# Mutating an antibody against thioredoxin

The target is thioredoxin from Bacillota, a member of a family of small redox proteins. Its site combines helices, strands and loops, with charged side chains set among hydrophobic ones.

Target sequence: MDNFEEIHNIEEYKTVIQTRCIILFTANWCPDCMFIKPFIGDVAKNNPEFKYYMINRDLMIDLCKELDIMGIPSFVAYDHGLEIGRFVSKLRKTREEIEKFIESVK

Starting antibody Fv: VH: EVQLQQSGAELVKPGASVKLSCTASGFIFDFRFIHWVKQRPEQGLEWIGRINLVLGDTKYDPKFQGKATITADTSSNAAYLQLSSLTSEDTAVYFCARFLAPRDYWGQGTLVTVSS VL: DIVLTQSPASLAVSLGQRATISCRASESFSSGRVSLMHWYQQKPGQPPKLLIYRVSELASGIPTRFSGSGSRTDFTLTINPVEADDVATYYCQQRSSYSVAFGGGTKLEIK

Computed backbone of the complex, before any changes:
């Protein structure tokens, strides 16, 4: 995904959440994740206040359980190690909904 | 299941020091922060301070500067609260906690009694 | 540092009625637009239990009769309807990356 840097392990996760960032939880097999792929890079580009990362849920399943990530694609926002918002559900997410979430945590 | 297990009750004399422990069990990942909270009998909650388990730095409420020292041992998944120069005002229950939305984890509390 | 002032210090409410607890911060703190204001319930002999996080979000397992609202320096916990199990002390809490503050507490009783 354009403008999203992939996180591969828990140590990278711990480091990136020290910054003001948004993490996308996704998977390669996920149709709803494919739905956002055409536009999510532009959403990140248009909201440069955050750094953008992605996590493959299947590679980091224990972290996802710890964070109570109950569906994908899902978004969690951080600032200085604190979670400042989440948009977590099993439902497909539209561009408008994702932009509203980002606006709510700016 | 994440659980924070605290060390047992302490009965100590004025002027002494005590070191309390808080150990995570069932925890798969490092805590982001471990916080310590004081509650005197029939009183409210007072934040003592926290340690950032990732960066290793600590922060304290000014009231506890010089009184409290927070440390951690990540290899044993434990955090510690040391209280020095104990007085009767240090008699309280001390909690460790992990503040993580949408769910917190709190230890059961450790009673410290400073007997004159 | 931030000082949180709760009011009232205690309140008695009939079963089925609304209880309202206020928390005022000495200064506003936020990450962008987000206020890190939380609400806890504590019963005697137990650690505090998270009810509401980030002003208005229900914690896991908390019934919808608990709600939170507010912004900047003024925040409210509402319990509607009050049930017998709600007898407890309630605390507001504000977090930042550098510090945490608790309100002085509000004791709720059934009259």
């Amino acid at each position: 995904m354009d403008n999203f840097e992939e996180i591969h392990n828990i140590e990278e996760y711990k480091t990136v959440i020290q910054t003001r960032c948004i993490i996308l939880f996704t998977a390669n097999w996920c149709p709803d994740c494919m739905f956002i792929k055409p536009f999510i890079g532009d959403v990140a580009k248009n909201n440069p206040e955050f750094k953008y990362y992605m996590i493959n849920r299947d590679l980091m399943i224990d972290l996802c359980k710890e964070l109570d990530i109950m569906g994908i694609p899902s978004f969690v926002a951080y600032d200085h190690g604190l979670e400042i918002g989440r948009f977590v559900s099993k439902l497909r997410k539209t561009r408008e909904e994702i932009e509203k979430f980002i606006e709510s945590v700016k | 299941e994440v659980q924070l297990q605290q060390s047992g009750a302490e009965l100590v004399k004025p002027g002494a020091s005590v070191k309390l422990s808080c150990t995570a069990s069932g925890f798969i990942f490092d805590f982001r922060f471990i916080h310590w909270v004081k509650q005197r009998p029939e009183q409210g909650l007072e934040w003592i301070g926290r340690i950032n388990l990732v960066l290793g730095d600590t922060k304290y409420d000014p009231k506890f500067q010089g009184k409290a020292t927070i440390t951690a041992d990540t290899s044993s998944n434990a955090a510690y609260l040391q209280l020095s120069s104990l007085t009767s005002e240090d008699t309280a229950v001390y909690f460790c906690a992990r503040f993580l939305a949408p769910r917190d984890y709190w230890g059961q509390g450790t009673l410290v009694t400073v007997s004159s | 540092d931030i000082v949180l002032t709760q009011s009232p210090a205690s309140l008695a409410v009939s079963l089925g009625q609304r209880a309202t607890i206020s928390c005022r911060a000495s200064e506003s703190f936020s990450s962008g637009r987000v206020s890190l204001m939380h609400w806890y319930q504590q019963k005697p002999g137990q650690p505090p239990k998270l009810l509401i996080y980030r002003v208005s979000e229900l914690a896991s397992g908390i019934p919808t009769r608990f709600s939170g609202s507010g912004s900047r320096t003024d925040f409210t916990l509402t319990i509607n309807p009050v049930e017998a199990d709600d007898v407890a002390t309630y605390y507001c809490q504000q977090r930042s990356s550098y510090s945490v503050a608790f309100g002085g507490g509000t004791k709720l009783e059934i009259k």

All structures and outcomes here come from computer prediction, and none is measured in an experiment. Residues are numbered sequentially along each chain. Each mutant is built on and compared with the incumbent, the best design so far.

## Heavy-chain F33Y with light-chain R33G/L36F

Is this mutant expected to be less effective at binding thioredoxin?

Prediction: Yes, far less effective. In the incumbent, heavy-chain Phe33 rests against target Gly81 and Leu82, while light-chain Leu36 grazes target Leu82 and Glu83. Light-chain Arg33 forms a salt bridge with target Glu103, which glycine cannot make. The mutant cannot be placed reliably, and the three mutations' effects cannot be separated.

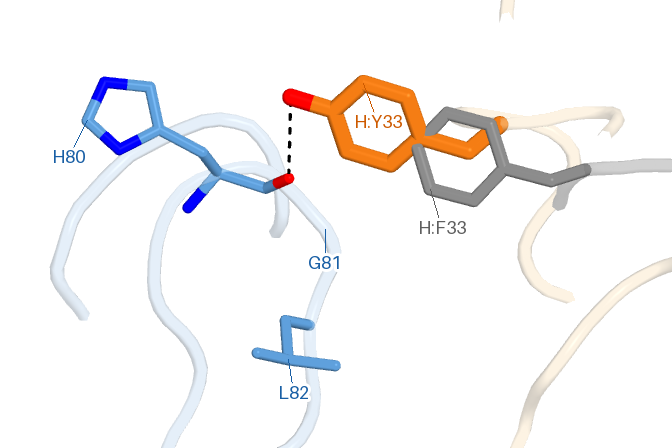
Heavy-chain F33Y, with the old side chain gray, the new one orange, and target His80, Gly81 and Leu82 blue. The close-ups each come from a single predicted structure, whose polar contacts are dashed; the text goes by what most predictions agree on, which may be fewer bonds.

## Heavy-chain L55D with light-chain S31G/V34I

If we swap these in, does the modelled antibody hold on any differently?

Prediction: Yes, it loses much of its hold. Before mutation, heavy-chain Leu55 touches target Gln18, light-chain Ser31 hydrogen-bonds to target Arg20 and Asp79, and light-chain Val34 meets target Ile84 and Val105. Losing the serine hydroxyl or charging a packing position could hurt, but no dependable pose shows which.

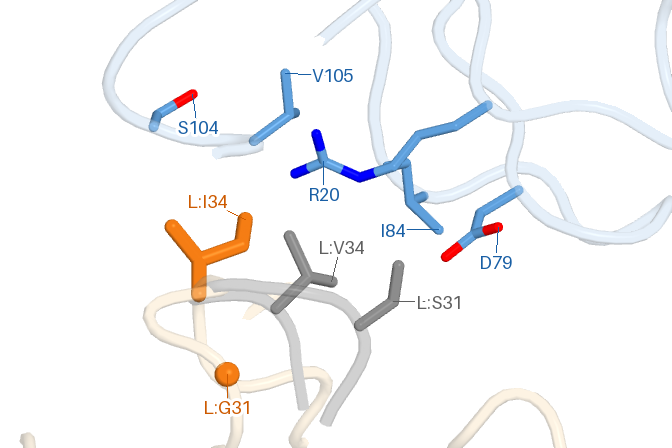
Light-chain S31G/V34I with target Arg20, Asp79, Ile84 and Val105.

## Heavy-chain I28T/F29I/F33L

Does I28T/F29I/F33L weaken or strengthen predicted binding?

Prediction: It weakens it greatly. In the incumbent's CDR-H1, Ile28 only brushes target Asp62, and Phe29 has no stable contact. Removing the Phe33 ring from target Gly81 and Leu82 is thus one suspect, and altered loop shape another. The mutant's placement is too uncertain to tell.

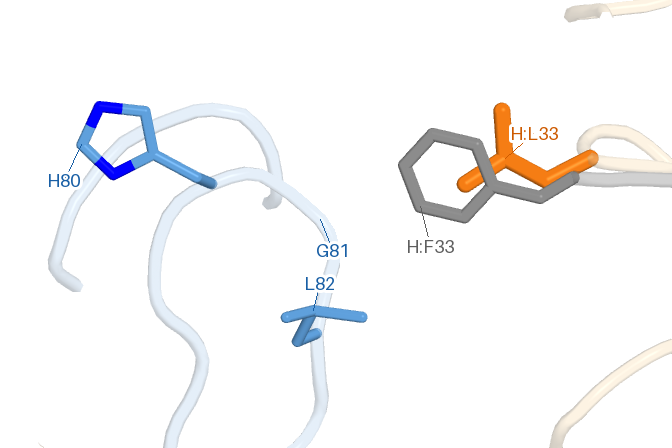
Heavy-chain F33L, overlaid on the incumbent's pose, with target His80, Gly81 and Leu82.

## Heavy-chain I28T/F29I with light-chain R33S

Would I regret ordering this mutant, going by computed binding?

Prediction: Probably; binding gets far worse. Serine lacks the reach and charge that let light-chain Arg33 pair with target Glu103. The heavy-chain pair also occurs in the previous mutant and could be responsible despite its sparse contacts. No trustworthy pose emerges.

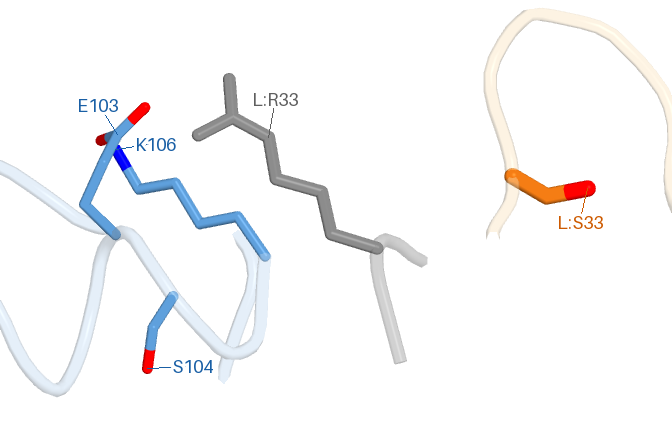
Light-chain R33S, overlaid on the incumbent's pose, with target Glu103, Ser104 and Lys106.

## Heavy-chain F29E/L100E

Does F29E/L100E make the modelled antibody bind better?

Prediction: No, it binds much worse. Heavy-chain Phe29 has no lasting target contact, and Leu100 in CDR-H3 just reaches target Glu66. New negative charge near that glutamate may be repelled, though the mutant has no reliable pose to confirm it.

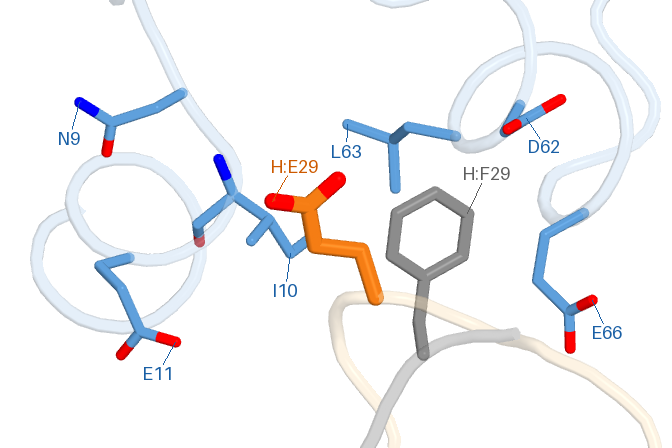
Heavy-chain F29E, overlaid on the incumbent's pose, with target Ile10, Glu11, Asp62, Leu63 and Glu66.

## Light-chain E57N/S96T

Is E57N/S96T expected to render the antibody a less effective binder?

Prediction: No, a more effective one, and it becomes the incumbent. Light-chain position 57 has no stable target contact before or after, and threonine at light-chain 96 skims target Leu82 just as serine does. These contacts do not explain the gain.

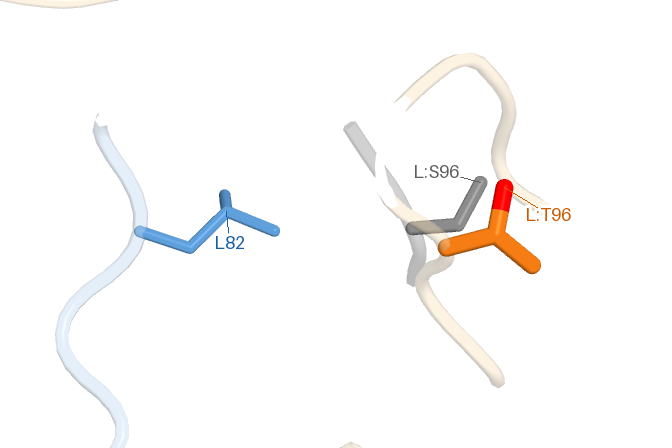
Light-chain S96T with target Leu82.

## Heavy-chain F33Y with light-chain R54P

With these swapped in, does the predicted hold change?

Prediction: Yes, it loosens. Light-chain Arg54 lies along target Glu83, Ile84 and Gly85 and forms a salt bridge with the glutamate, which the uncharged proline hardly reaches. Heavy-chain Tyr33 gives up phenylalanine's packing against target Gly81 and Leu82 for a faint touch on Gln18. Either loss could contribute.

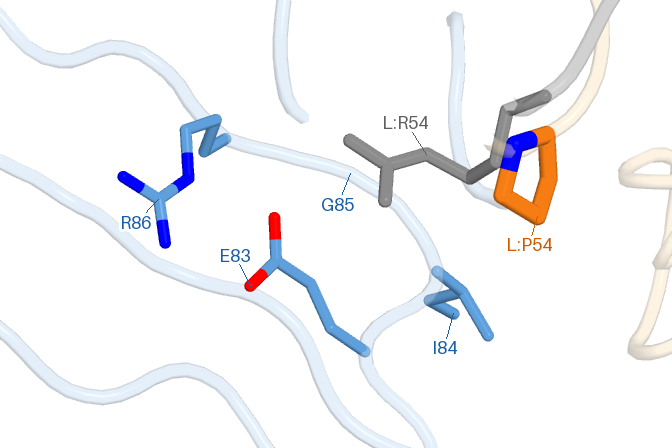
Light-chain R54P with target Glu83, Ile84, Gly85 and Arg86.

## Light-chain S31D/R54S

Does S31D/R54S weaken or strengthen computed binding?

Prediction: It weakens it. Light-chain Asp31 loses serine's hydrogen bonds to target Arg20 and Asp79, perhaps because the aspartates repel. Light-chain Ser54 keeps none of arginine's contacts around target Glu83. The antibody also shifts, and light-chain Arg33 loses its bonds to target Glu103 and Lys106.

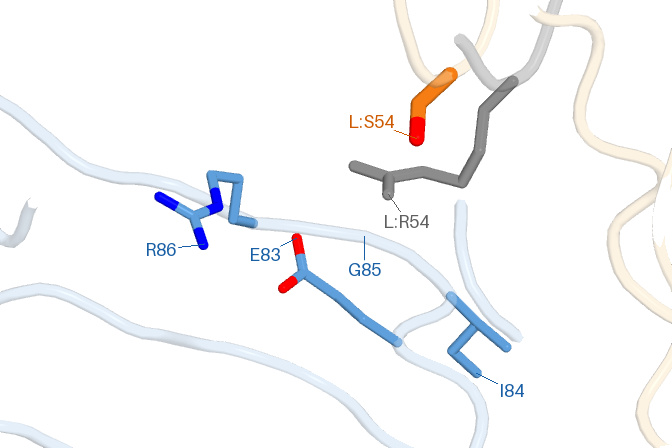
Light-chain R54S with target Glu83, Ile84, Gly85 and Arg86.

## Heavy-chain R98K

Is R98K something I'd regret ordering, judging by predicted binding?

Prediction: Not really; binding is about the same, and the incumbent stays. Lysine drops arginine's salt bridge with target Glu66. Meanwhile heavy-chain Ile28 settles against target Asp62, and heavy-chain Phe29 against target Ile10 and Leu63, which may compensate.

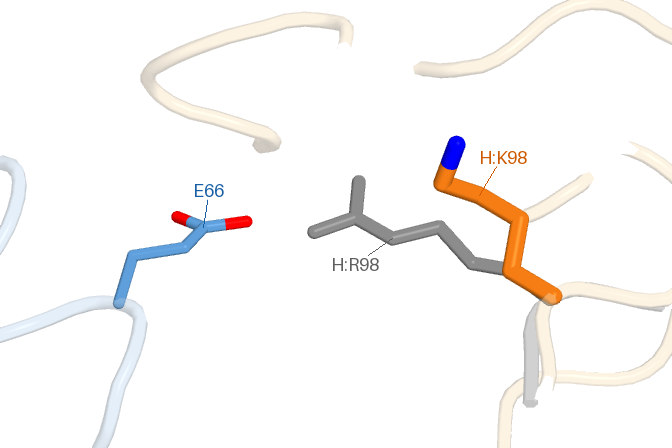
Heavy-chain R98K with target Glu66.

## Heavy-chain P102G

Does P102G improve modelled binding?

Prediction: No, it binds worse. Pro102 in CDR-H3 sits against target Asp68. Glycine loses that contact and may leave the loop floppier. Heavy-chain Phe31 also comes off target Tyr13 and Lys14, and new packing by heavy-chain Phe29 apparently falls short of making up the difference.

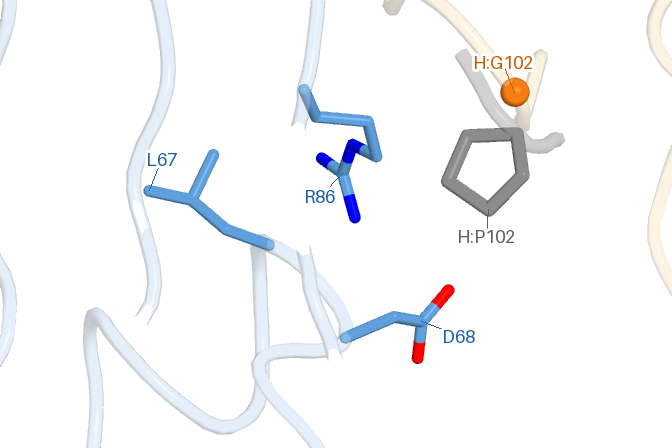
Heavy-chain P102G with target Leu67, Asp68 and Arg86.

## Heavy-chain V54F/L100F

Is V54F/L100F expected to make binding less effective?

Prediction: No; it is about equally effective, so the incumbent stays. Heavy-chain Phe54 keeps valine's contact with target Lys14 and adds Thr15, while heavy-chain Phe100 reaches target Leu67. These gains may be offset as heavy-chain Arg32 loses hydrogen bonds to target Tyr13 and Tyr78, and heavy-chain Phe33 leaves target Gly81.

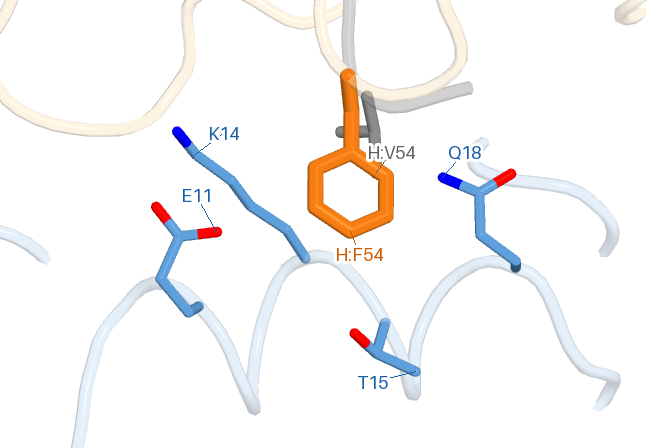
Heavy-chain V54F with target Glu11, Lys14, Thr15 and Gln18.

## Heavy-chain F31L with light-chain V34A

If we swap in this pair, is the computed hold any different?

Prediction: Yes, it holds on better and becomes the incumbent. Heavy-chain Leu31 retains phenylalanine's contacts with target Tyr13, Lys14 and Glu66 and adds Ile10 and Leu63, suggesting that leucine fits better between these helices. Light-chain Ala34 releases target Val105 but keeps Ile84, which light-chain Ser31 and Leu36 now touch too. Neither mutation can be credited alone.

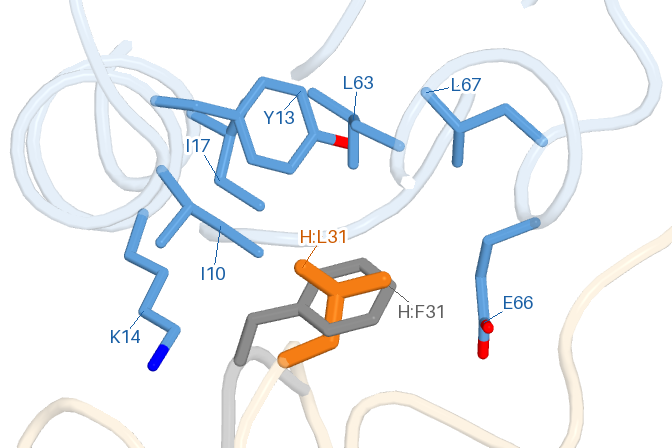
Heavy-chain F31L with target Ile10, Tyr13, Lys14, Leu63 and Glu66.

## Heavy-chain L31G/L55I

Does L31G/L55I weaken or strengthen predicted binding?

Prediction: It weakens it sharply. Glycine removes the heavy-chain Leu31 side chain from among target Ile10, Tyr13 and Leu63. That looks more drastic than reshaping heavy-chain Leu55 beside target Gln18, but the two are tested together and the resulting pose is uncertain.

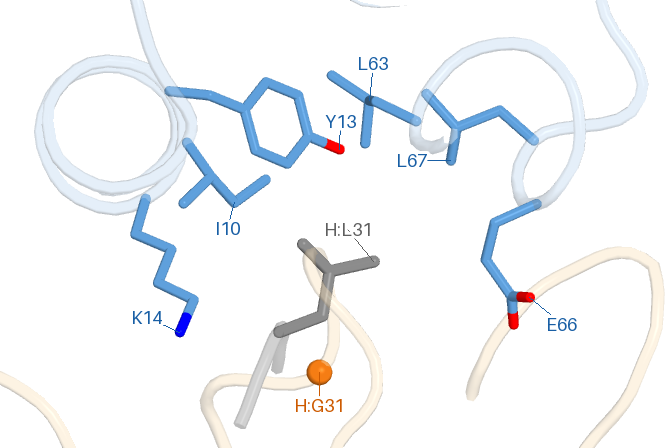
Heavy-chain L31G with target Ile10, Tyr13, Lys14, Leu63 and Glu66.

## Heavy-chain L31D/R103Y

Would I regret ordering L31D/R103Y, given its modelled binding?

Prediction: Probably; binding gets much worse. L31D puts a negative charge where leucine meets hydrophobic target side chains and acidic Glu66. R103Y removes the positive charge that pairs with target Asp68. Both plausibly hurt, though the mutant cannot be positioned with confidence.

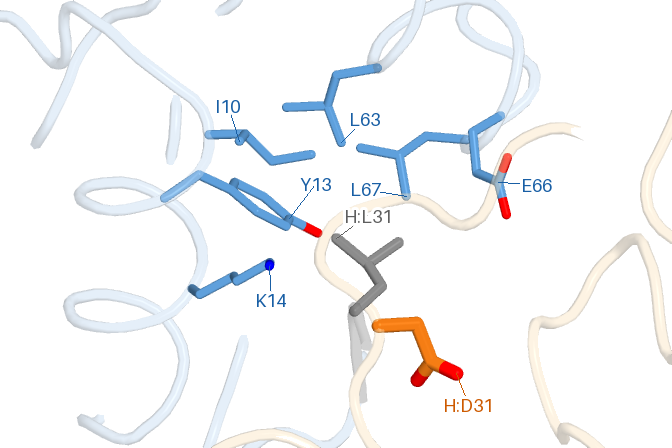
Heavy-chain L31D, overlaid on the incumbent's pose, with target Ile10, Tyr13, Leu63 and Glu66.

## Heavy-chain R32Y

Does R32Y make the modelled antibody bind better?

Prediction: Yes, binding goes up, and this is the new incumbent. Arginine hydrogen-bonds to target Tyr13 and Tyr78, whereas tyrosine leans on and hydrogen-bonds to target Glu66, a role that suits a ring bearing a hydroxyl. The antibody shifts, gaining a backbone hydrogen bond between light-chain Gly32 and target Lys106 while heavy-chain Leu31 leaves target Leu63. The benefit belongs to this mutation but may partly reflect that repositioning.

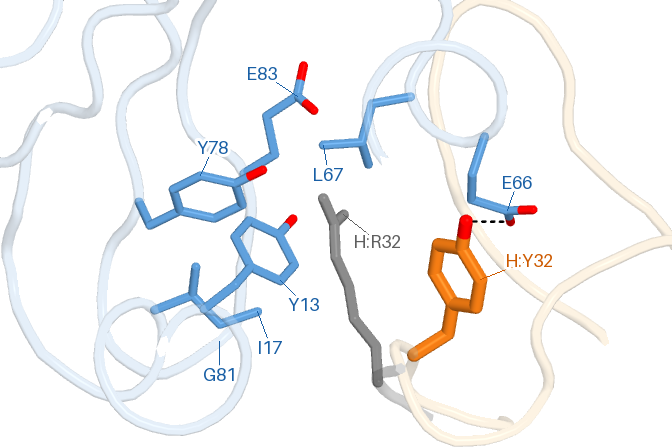
Heavy-chain R32Y with target Tyr13, Ile17, Glu66 and Tyr78.

## Heavy-chain F33I with light-chain V55T

With this pair swapped in, does the predicted grip change?

Prediction: Yes, it loosens greatly. Heavy-chain Ile33 touches target Leu82 instead of phenylalanine's partner Gly81, and heavy-chain Leu31 loses target Ile10 and Glu66. Light-chain position 55 has no lasting contact either way. A flat ring may suit the exposed backbone at the target's glycine better than branched isoleucine does.

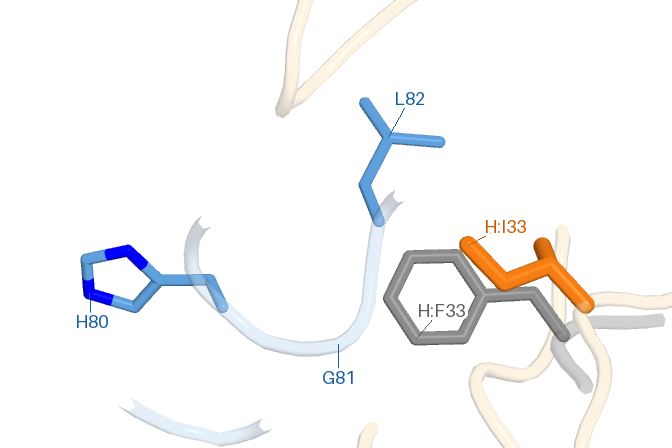
Heavy-chain F33I with target His80, Gly81 and Leu82.

## Heavy-chain F33I/F99L

Does F33I/F99L weaken or strengthen computed binding?

Prediction: It weakens it greatly. Heavy-chain Ile33 keeps only a trace of phenylalanine's contact with target Gly81, and neither residue at heavy-chain 99 engages the target steadily. As in the other F33I mutant, heavy-chain Asn52 loses its hydrogen bond to target Gln18, making the shared mutation the likelier cause.

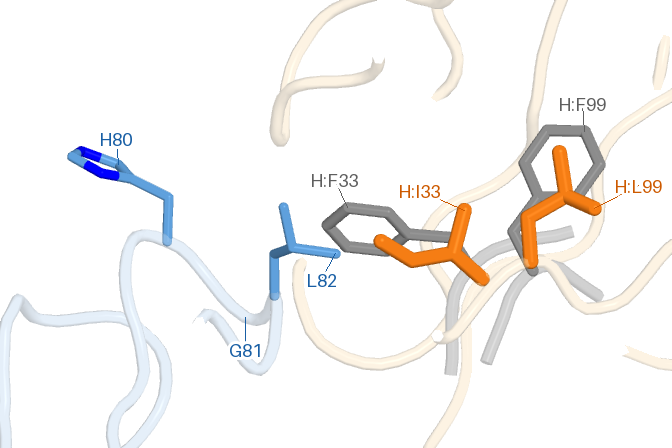
Heavy-chain F33I/F99L with target His80, Gly81 and Leu82.

## Heavy-chain F99L/L100S/R103K

Is F99L/L100S/R103K expected to leave the antibody less effective at binding?

Prediction: No, more effective, and it becomes the incumbent. In CDR-H3, Lys103 restores a salt bridge with target Asp68 that arginine no longer makes. Heavy-chain Leu99 now grazes target Leu82, while heavy-chain Ser100 gives up a slight touch on target Glu83. Elsewhere, heavy-chain Pro102 gains target Arg86 and heavy-chain Leu31 sheds some packing. The salt bridge is a plausible source of the gain, but it is not tested alone.

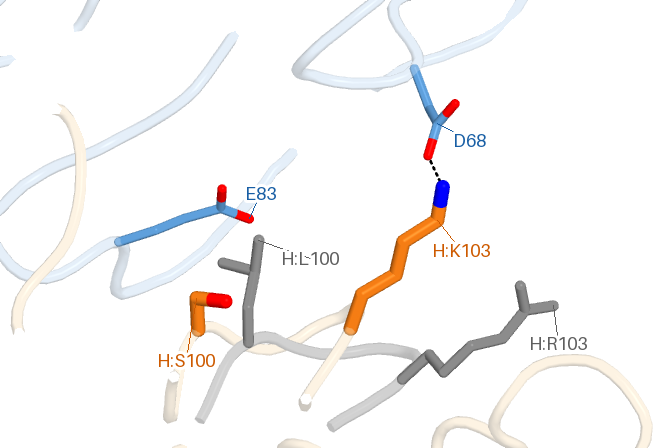
Heavy-chain L100S/R103K with target Asp68 and Glu83.

## The resulting design

The best design carries heavy-chain F31L/R32Y/F99L/L100S/R103K and light-chain V34A/E57N/S96T. Its interface is confidently modelled, and its predicted binding is far better than the starting antibody's.

Final sequence: VH: EVQLQQSGAELVKPGASVKLSCTASGFIFDLYFIHWVKQRPEQGLEWIGRINLVLGDTKYDPKFQGKATITADTSSNAAYLQLSSLTSEDTAVYFCARLSAPKDYWGQGTLVTVSS VL: DIVLTQSPASLAVSLGQRATISCRASESFSSGRASLMHWYQQKPGQPPKLLIYRVSNLASGIPTRFSGSGSRTDFTLTINPVEADDVATYYCQQRTSYSVAFGGGTKLEIK

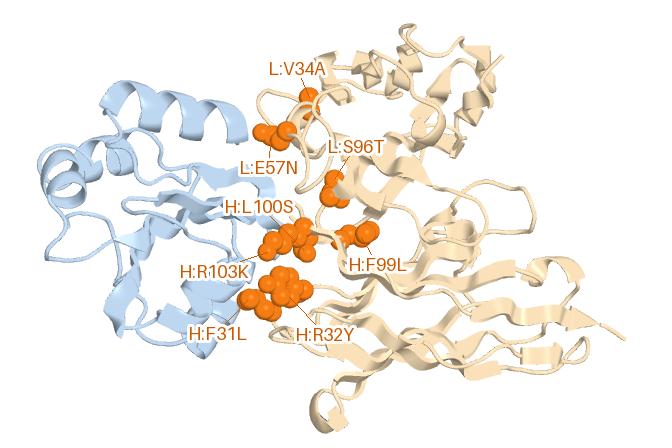
The final complex, with thioredoxin pale blue, the antibody pale orange, and side chains that differ from the start as orange spheres.

## What does this target want from a binder?

At the target's helices, the predictions favor a hydrophobic leucine at heavy-chain 31 against target Tyr13, and tyrosine at heavy-chain 32 bonding to target Glu66. Nearby, heavy-chain Asp30 pairs with target Lys14, and heavy-chain Asn52, Val54 and Leu55 gather around target Gln18.

Along the target's Gly81 to Gly85 stretch, they favor phenylalanine at heavy-chain 33 over the first glycine and arginine at light-chain 54 paired with target Glu83. Every replacement of either fares worse, though always alongside other mutations. In CDR-H3, they favor Pro102 and a lysine at 103 that reaches target Asp68.

The predictions argue against trading contacting side chains for glycine, or adding negative charge near target Glu66 or Asp79. Extra aromatic bulk at heavy-chain 54 and 100 together brings no computed benefit, so new contacts need weighing against those lost elsewhere.